# Designing a minibinder for a Selenomonas HTH domain-containing protein

A phenylalanine set in a loop marked the binding site on this target, an HTH domain-containing protein from Selenomonas. Beyond it lay leucine-rich helices with scattered charged residues.

Target sequence: MAQSERREAILQALYMRRHDTMGNLAHEFSVSRQTILSDINVLSLDHPEIEIRSGRWGGGVYIKNGFRSDRKYLKPDEKELLVSLRKQLDENQKVIMDGLLKRLAI

Starting binder, 84 residues in three helices: SKLQEMKVKRMFETMNVAIKIFQLLEDYAEKNGGYKKVKSILETLLSYMEFVAENTATEGSLGEAQAKLQAMRDILARIRAAMQ

Modelled complex:
């Protein structure tokens, strides 16, 4: 499994489960705990909803409460309008805009 | 930490693009109408950028983050005013 494919699978698993441990994710994806930590750190750059917690009983990786259920998403016609403006951006801005669309559209 | 510094840098890169998108959407609305759709997009994007700032900004970056959020709020306020 490619690194980017594993990272996307981790993200989807966290959204579904809301919480997991480094050990369980490492076992599931057949990689070291260090590899999972590296994946989570990279994901957290663009996903502020990801939180690593330490502690008894509750340690692990969390999706912060309220993020998905409380956040407004772009409707399809709203997304289409933003895409129509994409050509007015430079290449770096386009990359950032595409990432925003991914996070803000269903 | 190095990770926190990287997160703050990514936040500002994202905010700068969001501000550009706000400016393009304001220009679009002035030329083409569609104020309701533009307002809804701006509200969605601003809500997300506020969440990002709340979870990413540090004491050393908070002032600049708030200034960039204010730039977005000012544009949204102009859109709302144009709809009154």
């Amino acid at each position: 499994m490619a690194q980017s494919e594993r990272r996307e699978a981790i993200l989807q698993a966290l959204y579904m489960r809301r919480h997991d441990t480094m050990g369980n994710l490492a076992h599931e994806f057949s990689v070291s705990r260090q590899t999972i930590l590296s994946d989570i750190n990279v994901l957290s750059l663009d996903h502020p909803e990801i939180e690593i917690r330490s502690g008894r009983w509750g340690g692990g990786v969390y999706i912060k409460n309220g993020f998905r259920s409380d956040r407004k998403y772009l409707k399809p016609d709203e997304k289409e309008l933003l895409v129509s403006l994409r050509k007015q951006l430079d290449e770096n801005q386009k990359v950032i805009m595409d990432g925003l669309l991914k996070r803000l559209a269903i | 930490s190095k990770l926190q510094e990287m997160k703050v840098k990514r936040m500002f890169e994202t905010m700068n693009v969001a501000i550009k998108i706000f400016q393009l959407l304001e220009d679009y609305a002035e030329k083409n109408g569609g104020y309701k759709k533009v307002k809804s997009i701006l509200e969605t994007l601003l809500s997300y950028m506020e969440f990002v700032a709340e979870n990413t900004a540090t004491e050393g970056s908070l002032g600049e983050a708030q200034a960039k959020l204010q730039a977005m709020r000012d544009i949204l306020a102009r859109i709302r005013a144009a709809m009154q």

The structures were predicted, and every statement about binding was inferred from them without any measurement. Each mutant was built on the best design so far, called the reference, and compared with it. Changed residues always belong to the binder.

## L3->A, T14->Y, K37->R and V38->A

L3 lay against target N41, and T14 against I96 and L100. K37 touched target D77, E78 and L81, forming a salt bridge with D77, while V38 grazed L81.

The mutant ranked level with the reference, which stayed. Y14 added a hydrogen bond to target D46, but R37 lacked the salt bridge and the alanines made little contact. Gains and losses may have cancelled.

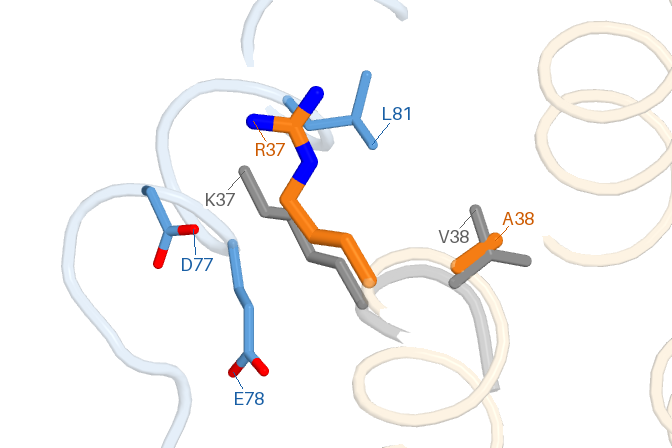
K37->R and V38->A beside target D77, E78 and L81, with old side chains gray, new ones orange and target residues blue. The close-ups each come from a single predicted structure, whose polar contacts are dashed; the text counts only contacts that most of the models share.

## I21->E and S40->A

I21 rested on target M97, and S40 hydrogen-bonded to target K72 and E78.

The ranking hardly moved. E21 still reached M97, while A40, lacking a hydroxyl, only brushed E78. The serine's hydrogen bonds therefore seemed dispensable.

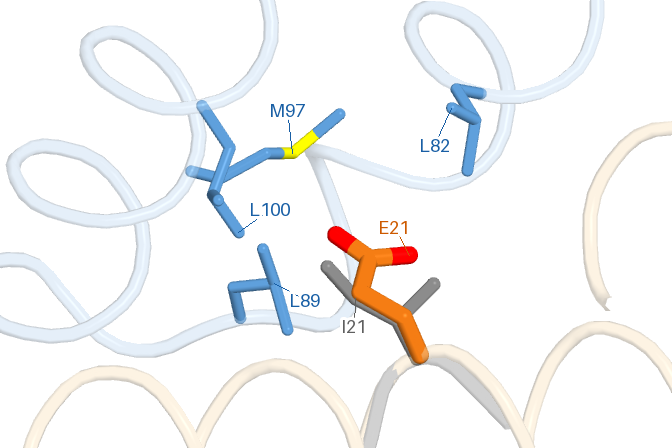
I21->E among target L82, L89, M97 and L100.

## E30->K and D74->E

Neither E30 in helix 1 nor D74 in helix 3 had a lasting contact with the target.

Predicted binding was essentially unchanged. The new residues also stayed off the interface, probably explaining why even a charge reversal mattered little.

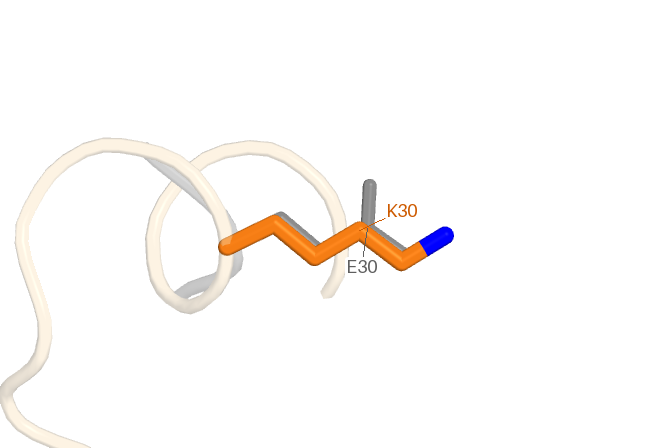
E30->K, with no target residue near enough to draw.

## L24->W, K37->R, I41->H and Y48->F

L24 touched target L85 and Q88, K37 paired with D77, and I41 nestled among target L74, E78, L81 and L82. Y48 met target F67, the loop phenylalanine, along with R71, L100 and L104, and hydrogen-bonded to R103.

This mutant ranked worse and was dropped. H41 hydrogen-bonded to target E78 but left L81 and L82, and F48 lost R71, L104 and the hydrogen bond. W24 shifted toward target L81, while R37 paired with E78 near the like-charged K75. A polar histidine among leucines was a plausible cost, though no change was isolated.

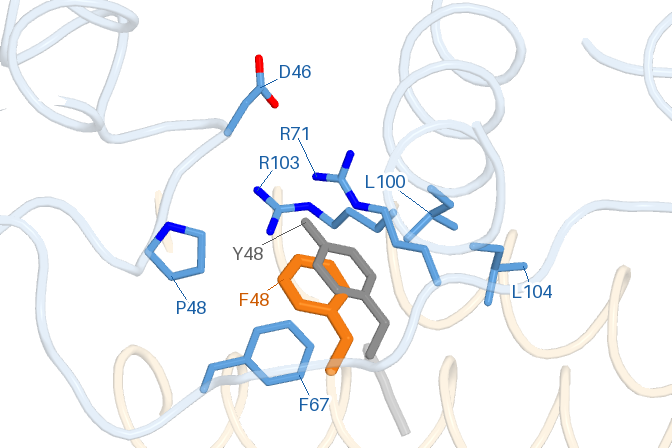
Y48->F amid target F67, R71, L100, R103 and L104.

## K20->Q and V38->T

K20 only skimmed target Q88, L89 and Q93, as V38 did L81.

The result was a tie with the reference. Q20 settled against target L89 and hydrogen-bonded to Q93, while T38 remained marginal. The added contacts apparently offered little.

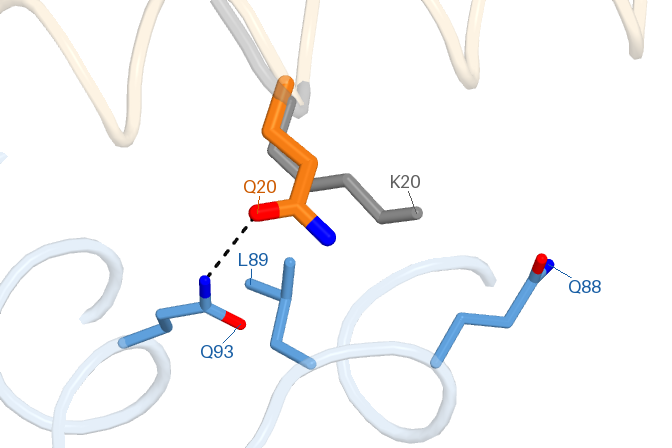
K20->Q near target Q88, L89 and Q93.

## M6->R, L24->F, F51->I and N55->Y

M6 touched target L45, and L24 touched L85 and Q88. F51 covered target P48, E49 and F67, while N55 hydrogen-bonded to K64.

These changes left the ranking about where it was. R6 kept target L45 and F24 kept L85. I51 met target F67 and R71, while Y55 spread over P48, E49, K64 and F67, perhaps standing in for the ring removed from position 51.

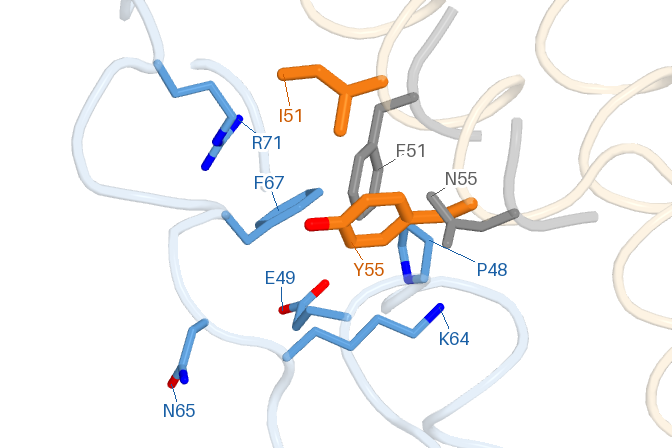
N55->Y and F51->I facing target P48, E49, K64, F67 and R71.

## Q4->K, F12->L, F51->Y and L62->E

Of these residues, only F51 steadily touched the target, at P48, E49 and F67.

The mutant ranked better and became the reference. Y51 kept target P48 and F67 and exchanged E49 for R71. A ring with a polar tip may suit that mix of aromatic and charged neighbors. K4, L12 and E62 made no steady contact but could have acted through the binder's fold, so tyrosine could not take sole credit.

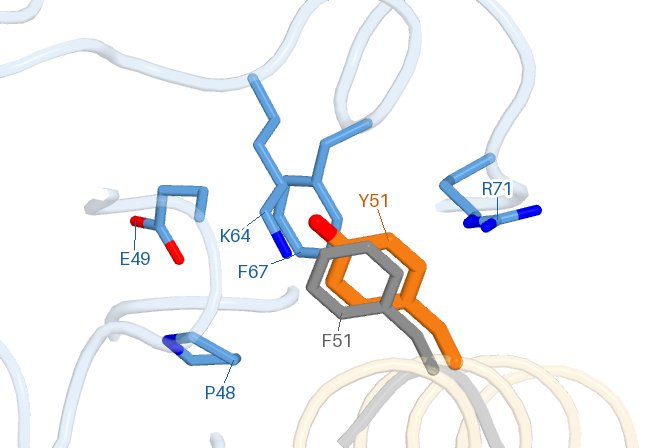
F51->Y beside target P48, E49, F67 and R71.

## V17->A and Q66->K

V17 sat against target Q93 and I96, while Q66 lay off the interface in helix 3.

No real difference emerged in the ranking. A17 reached the same partners, K66 reached none, and binder K20 and I21 gained target Q93 and L89, respectively. A methyl group seemed sufficient at position 17.

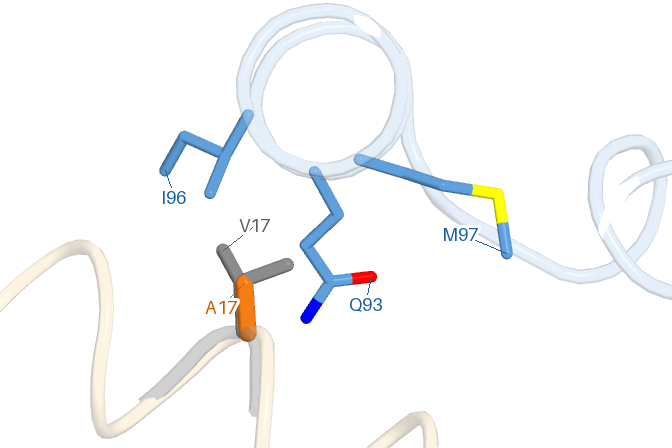
V17->A next to target Q93, I96 and M97.

## R10->K and L25->F

R10 leaned on target L45 and formed a salt bridge with D46. L25 fitted against target L81, L82 and L85.

This mutant was expected to bind about as well as the reference. K10 kept only the salt bridge, and F25 met the same leucines. Binder L45 gained target L100, while binder I41 lost L82. The leucine patch appeared to accept a phenyl ring with some rearrangement.

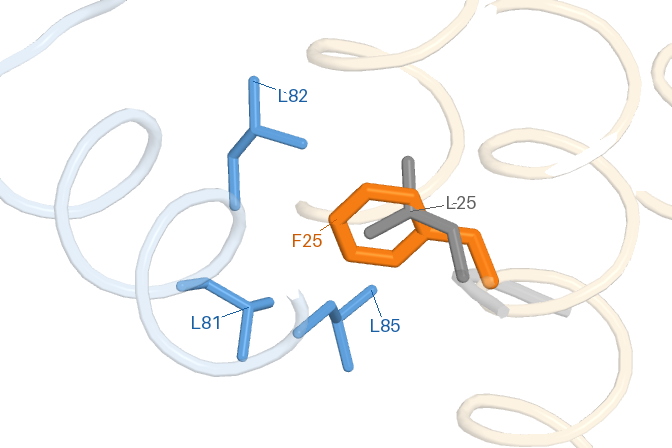
L25->F against target L81, L82 and L85.

## L25->W and K37->L

L25 occupied that same leucine patch, and K37 lay along target E78 and L81 while pairing with D77.

The prediction was a far weaker binder, so the reference stayed. W25 still touched the leucines, and L37 retained target E78 and L81 but lost D77. Either crowding by the bulky indole or the missing salt bridge could have contributed, although the contacts alone did not explain so large a drop.

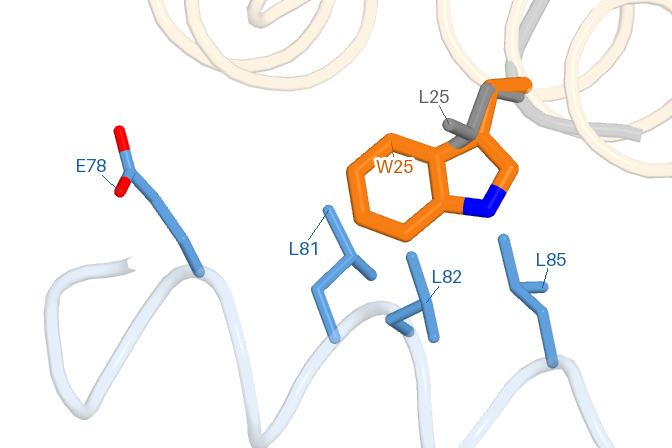
L25->W among target E78, L81, L82 and L85.

## M6->A and K37->L

M6 rested on target L45, and K37 supplied the salt bridge to target D77.

The mutant ranked alongside the reference. A6 nearly lost contact, while L37 lay against target D77, E78 and L81 with no charge to pair. The salt bridge thus looked optional, making tryptophan the likelier cause of the previous drop.

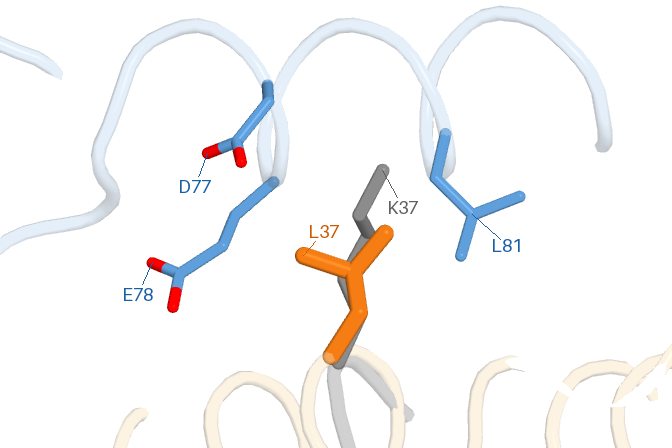
K37->L beside target D77, E78 and L81.

## R10->A and L42->M

R10 touched target L45 and paired with D46, whereas L42 in helix 2 had no steady target partner.

Expected to be a stronger binder, this mutant became the reference. A10 scarcely reached target L45, M42 stayed off the interface, and binder L45 gained target L100. Removing a long side chain or repacking the binder may have helped the helices settle. However, the L100 contact had also appeared in both position 25 mutants, so it was not a sufficient explanation.

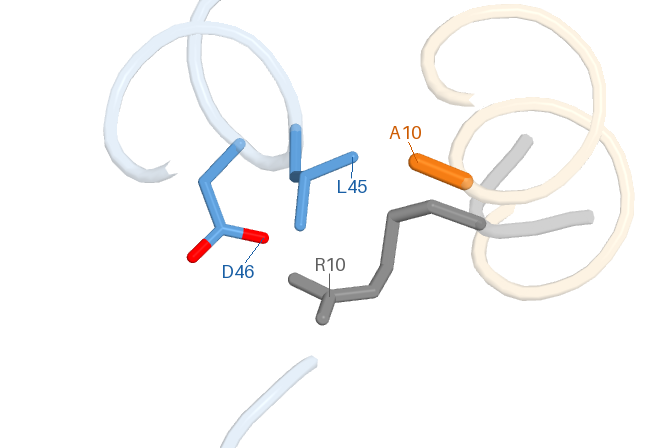
R10->A near target L45 and D46.

## Y28->F and Y51->M

In the new reference, Y28 lay on target L81 and L85, and Y51 on F67.

The ranking held steady. F28 kept both leucines, and M51 touched target F67 and R71. Nonpolar bulk seemed enough at both positions, with no evident need for either hydroxyl.

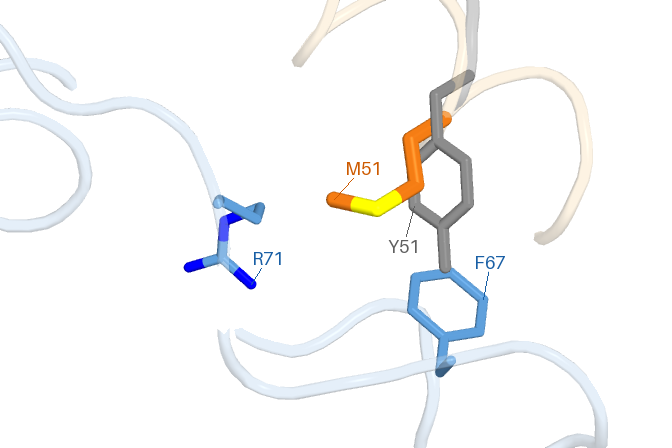
Y51->M next to target F67 and R71.

## A10->S, I41->F, Y48->F and M49->I

A10 grazed target L45, and M49 grazed L100. I41 sat among target L74, E78, L81 and L82, and Y48 among target F67, R71, L100, R103 and L104.

This combination ranked far worse and was discarded. S10 hydrogen-bonded to target D46 and the L45 backbone, and I49 stayed marginal. F41 gained a backbone hydrogen bond to target E78 but lost L81, while F48 lost R71. The earlier mutant with a ring at 41 and Y48->F had also ranked worse, implicating these positions without separating them.

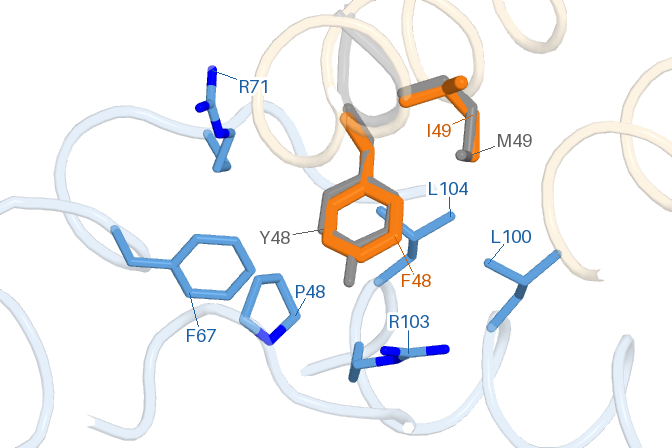
Y48->F and M49->I near target F67, R71, L100, R103 and L104.

## E30->K, K36->E, E59->P and E62->L

E59 sat in a binder loop and the others in helices, all without steady target contacts.

Mutant and reference ranked about equally. None of the replacements engaged the target, suggesting that charge at these positions had little influence.

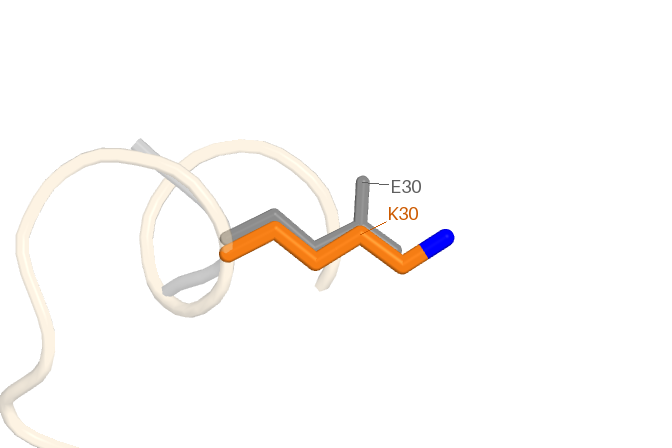
E30->K, with no target residue within drawing distance.

## A10->R and K37->L

A10 made only glancing contact with target L45, and K37 paired with target D77.

A weaker binder was predicted, and the reference was kept. R10 regained target L45 and the D46 salt bridge, while L37 kept its neighbors without the charge pair. Binder L45 lost target L100, and Y48 lost R103. Since K37->L had been tolerated alongside M6->A, arginine was the likelier cause, perhaps by shifting how helix 2 sat.

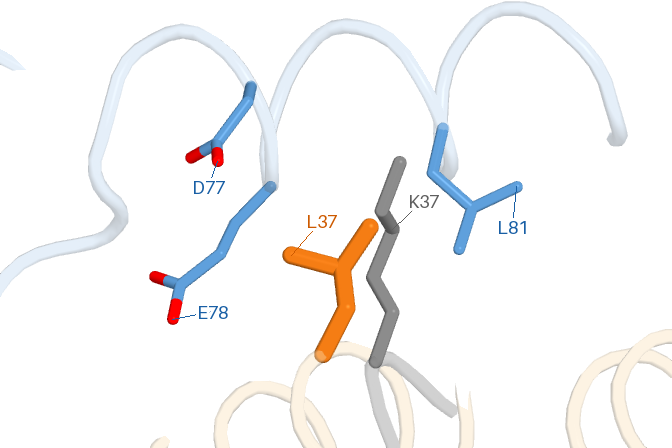
K37->L facing target D77, E78 and L81.

## K7->R and T56->V

K7 touched target S44 and hydrogen-bonded to the I50 backbone, while T56 brushed target P48.

The mutant ranked much like the reference and did not replace it. Neither new residue held a steady contact. Binder E13 gained a hydrogen bond to target N92, while binder Y51 and V52 lost F67 and P48. The pose may have shifted, and the contacts did not explain the tie.

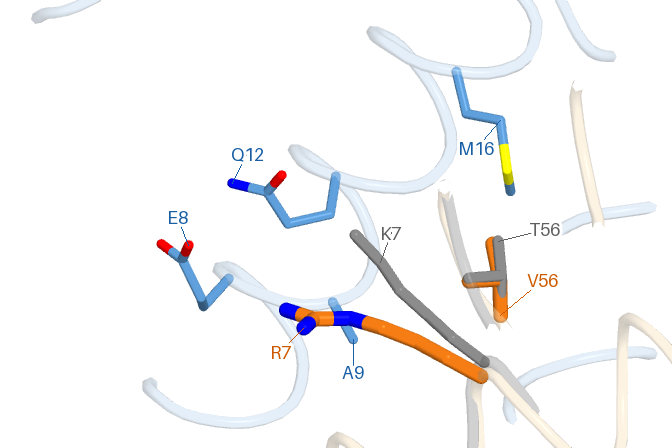
K7->R and T56->V, with the old binder superposed on the new pose and target E8, A9, Q12 and M16 drawn.

## The resulting design

The best design combined Q4->K, F12->L, F51->Y and L62->E with R10->A and L42->M. It ranked far better than the start, and its interface was predicted with confidence.

Final sequence: SKLKEMKVKAMLETMNVAIKIFQLLEDYAEKNGGYKKVKSIMETLLSYMEYVAENTATEGSEGEAQAKLQAMRDILARIRAAMQ

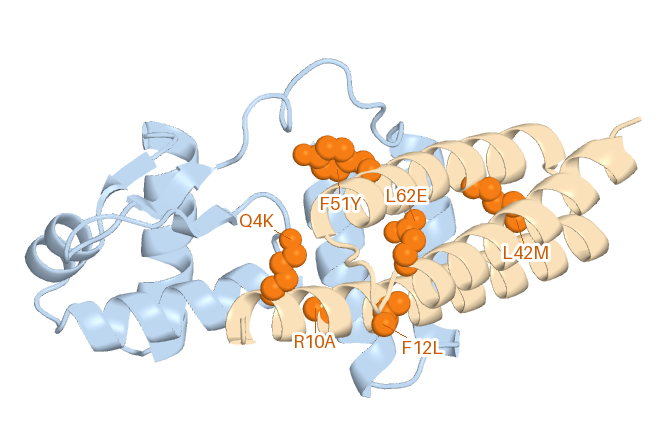
The final complex, with the target pale blue, the binder pale orange and side chains that differ from the start as orange spheres.

## What this target wants from a binder

The predictions favored two helices presenting a largely nonpolar face. On binder helix 1, T14, V17 and I21 covered the region of target I96, M97 and L100, while L24, L25 and Y28 covered the leucines around target L81 and L85. On helix 2, I41 joined that leucine patch, T44 lay along target K72 to L74, and Y48 spanned from target F67 to L104.

The preferred side chains were a branched aliphatic one at binder position 41 and tyrosine at 48, although these were only ever changed together. Leucine or phenylalanine suited 25, either tyrosine or phenylalanine suited 28, and tyrosine or methionine served at 51. Alanine appeared preferable to arginine at 10.

The predictions argued against tryptophan at 25 and against combining a ring at 41 with phenylalanine at 48. They gave little reason to pursue extra salt bridges or hydrogen bonds at the expense of the nonpolar fit.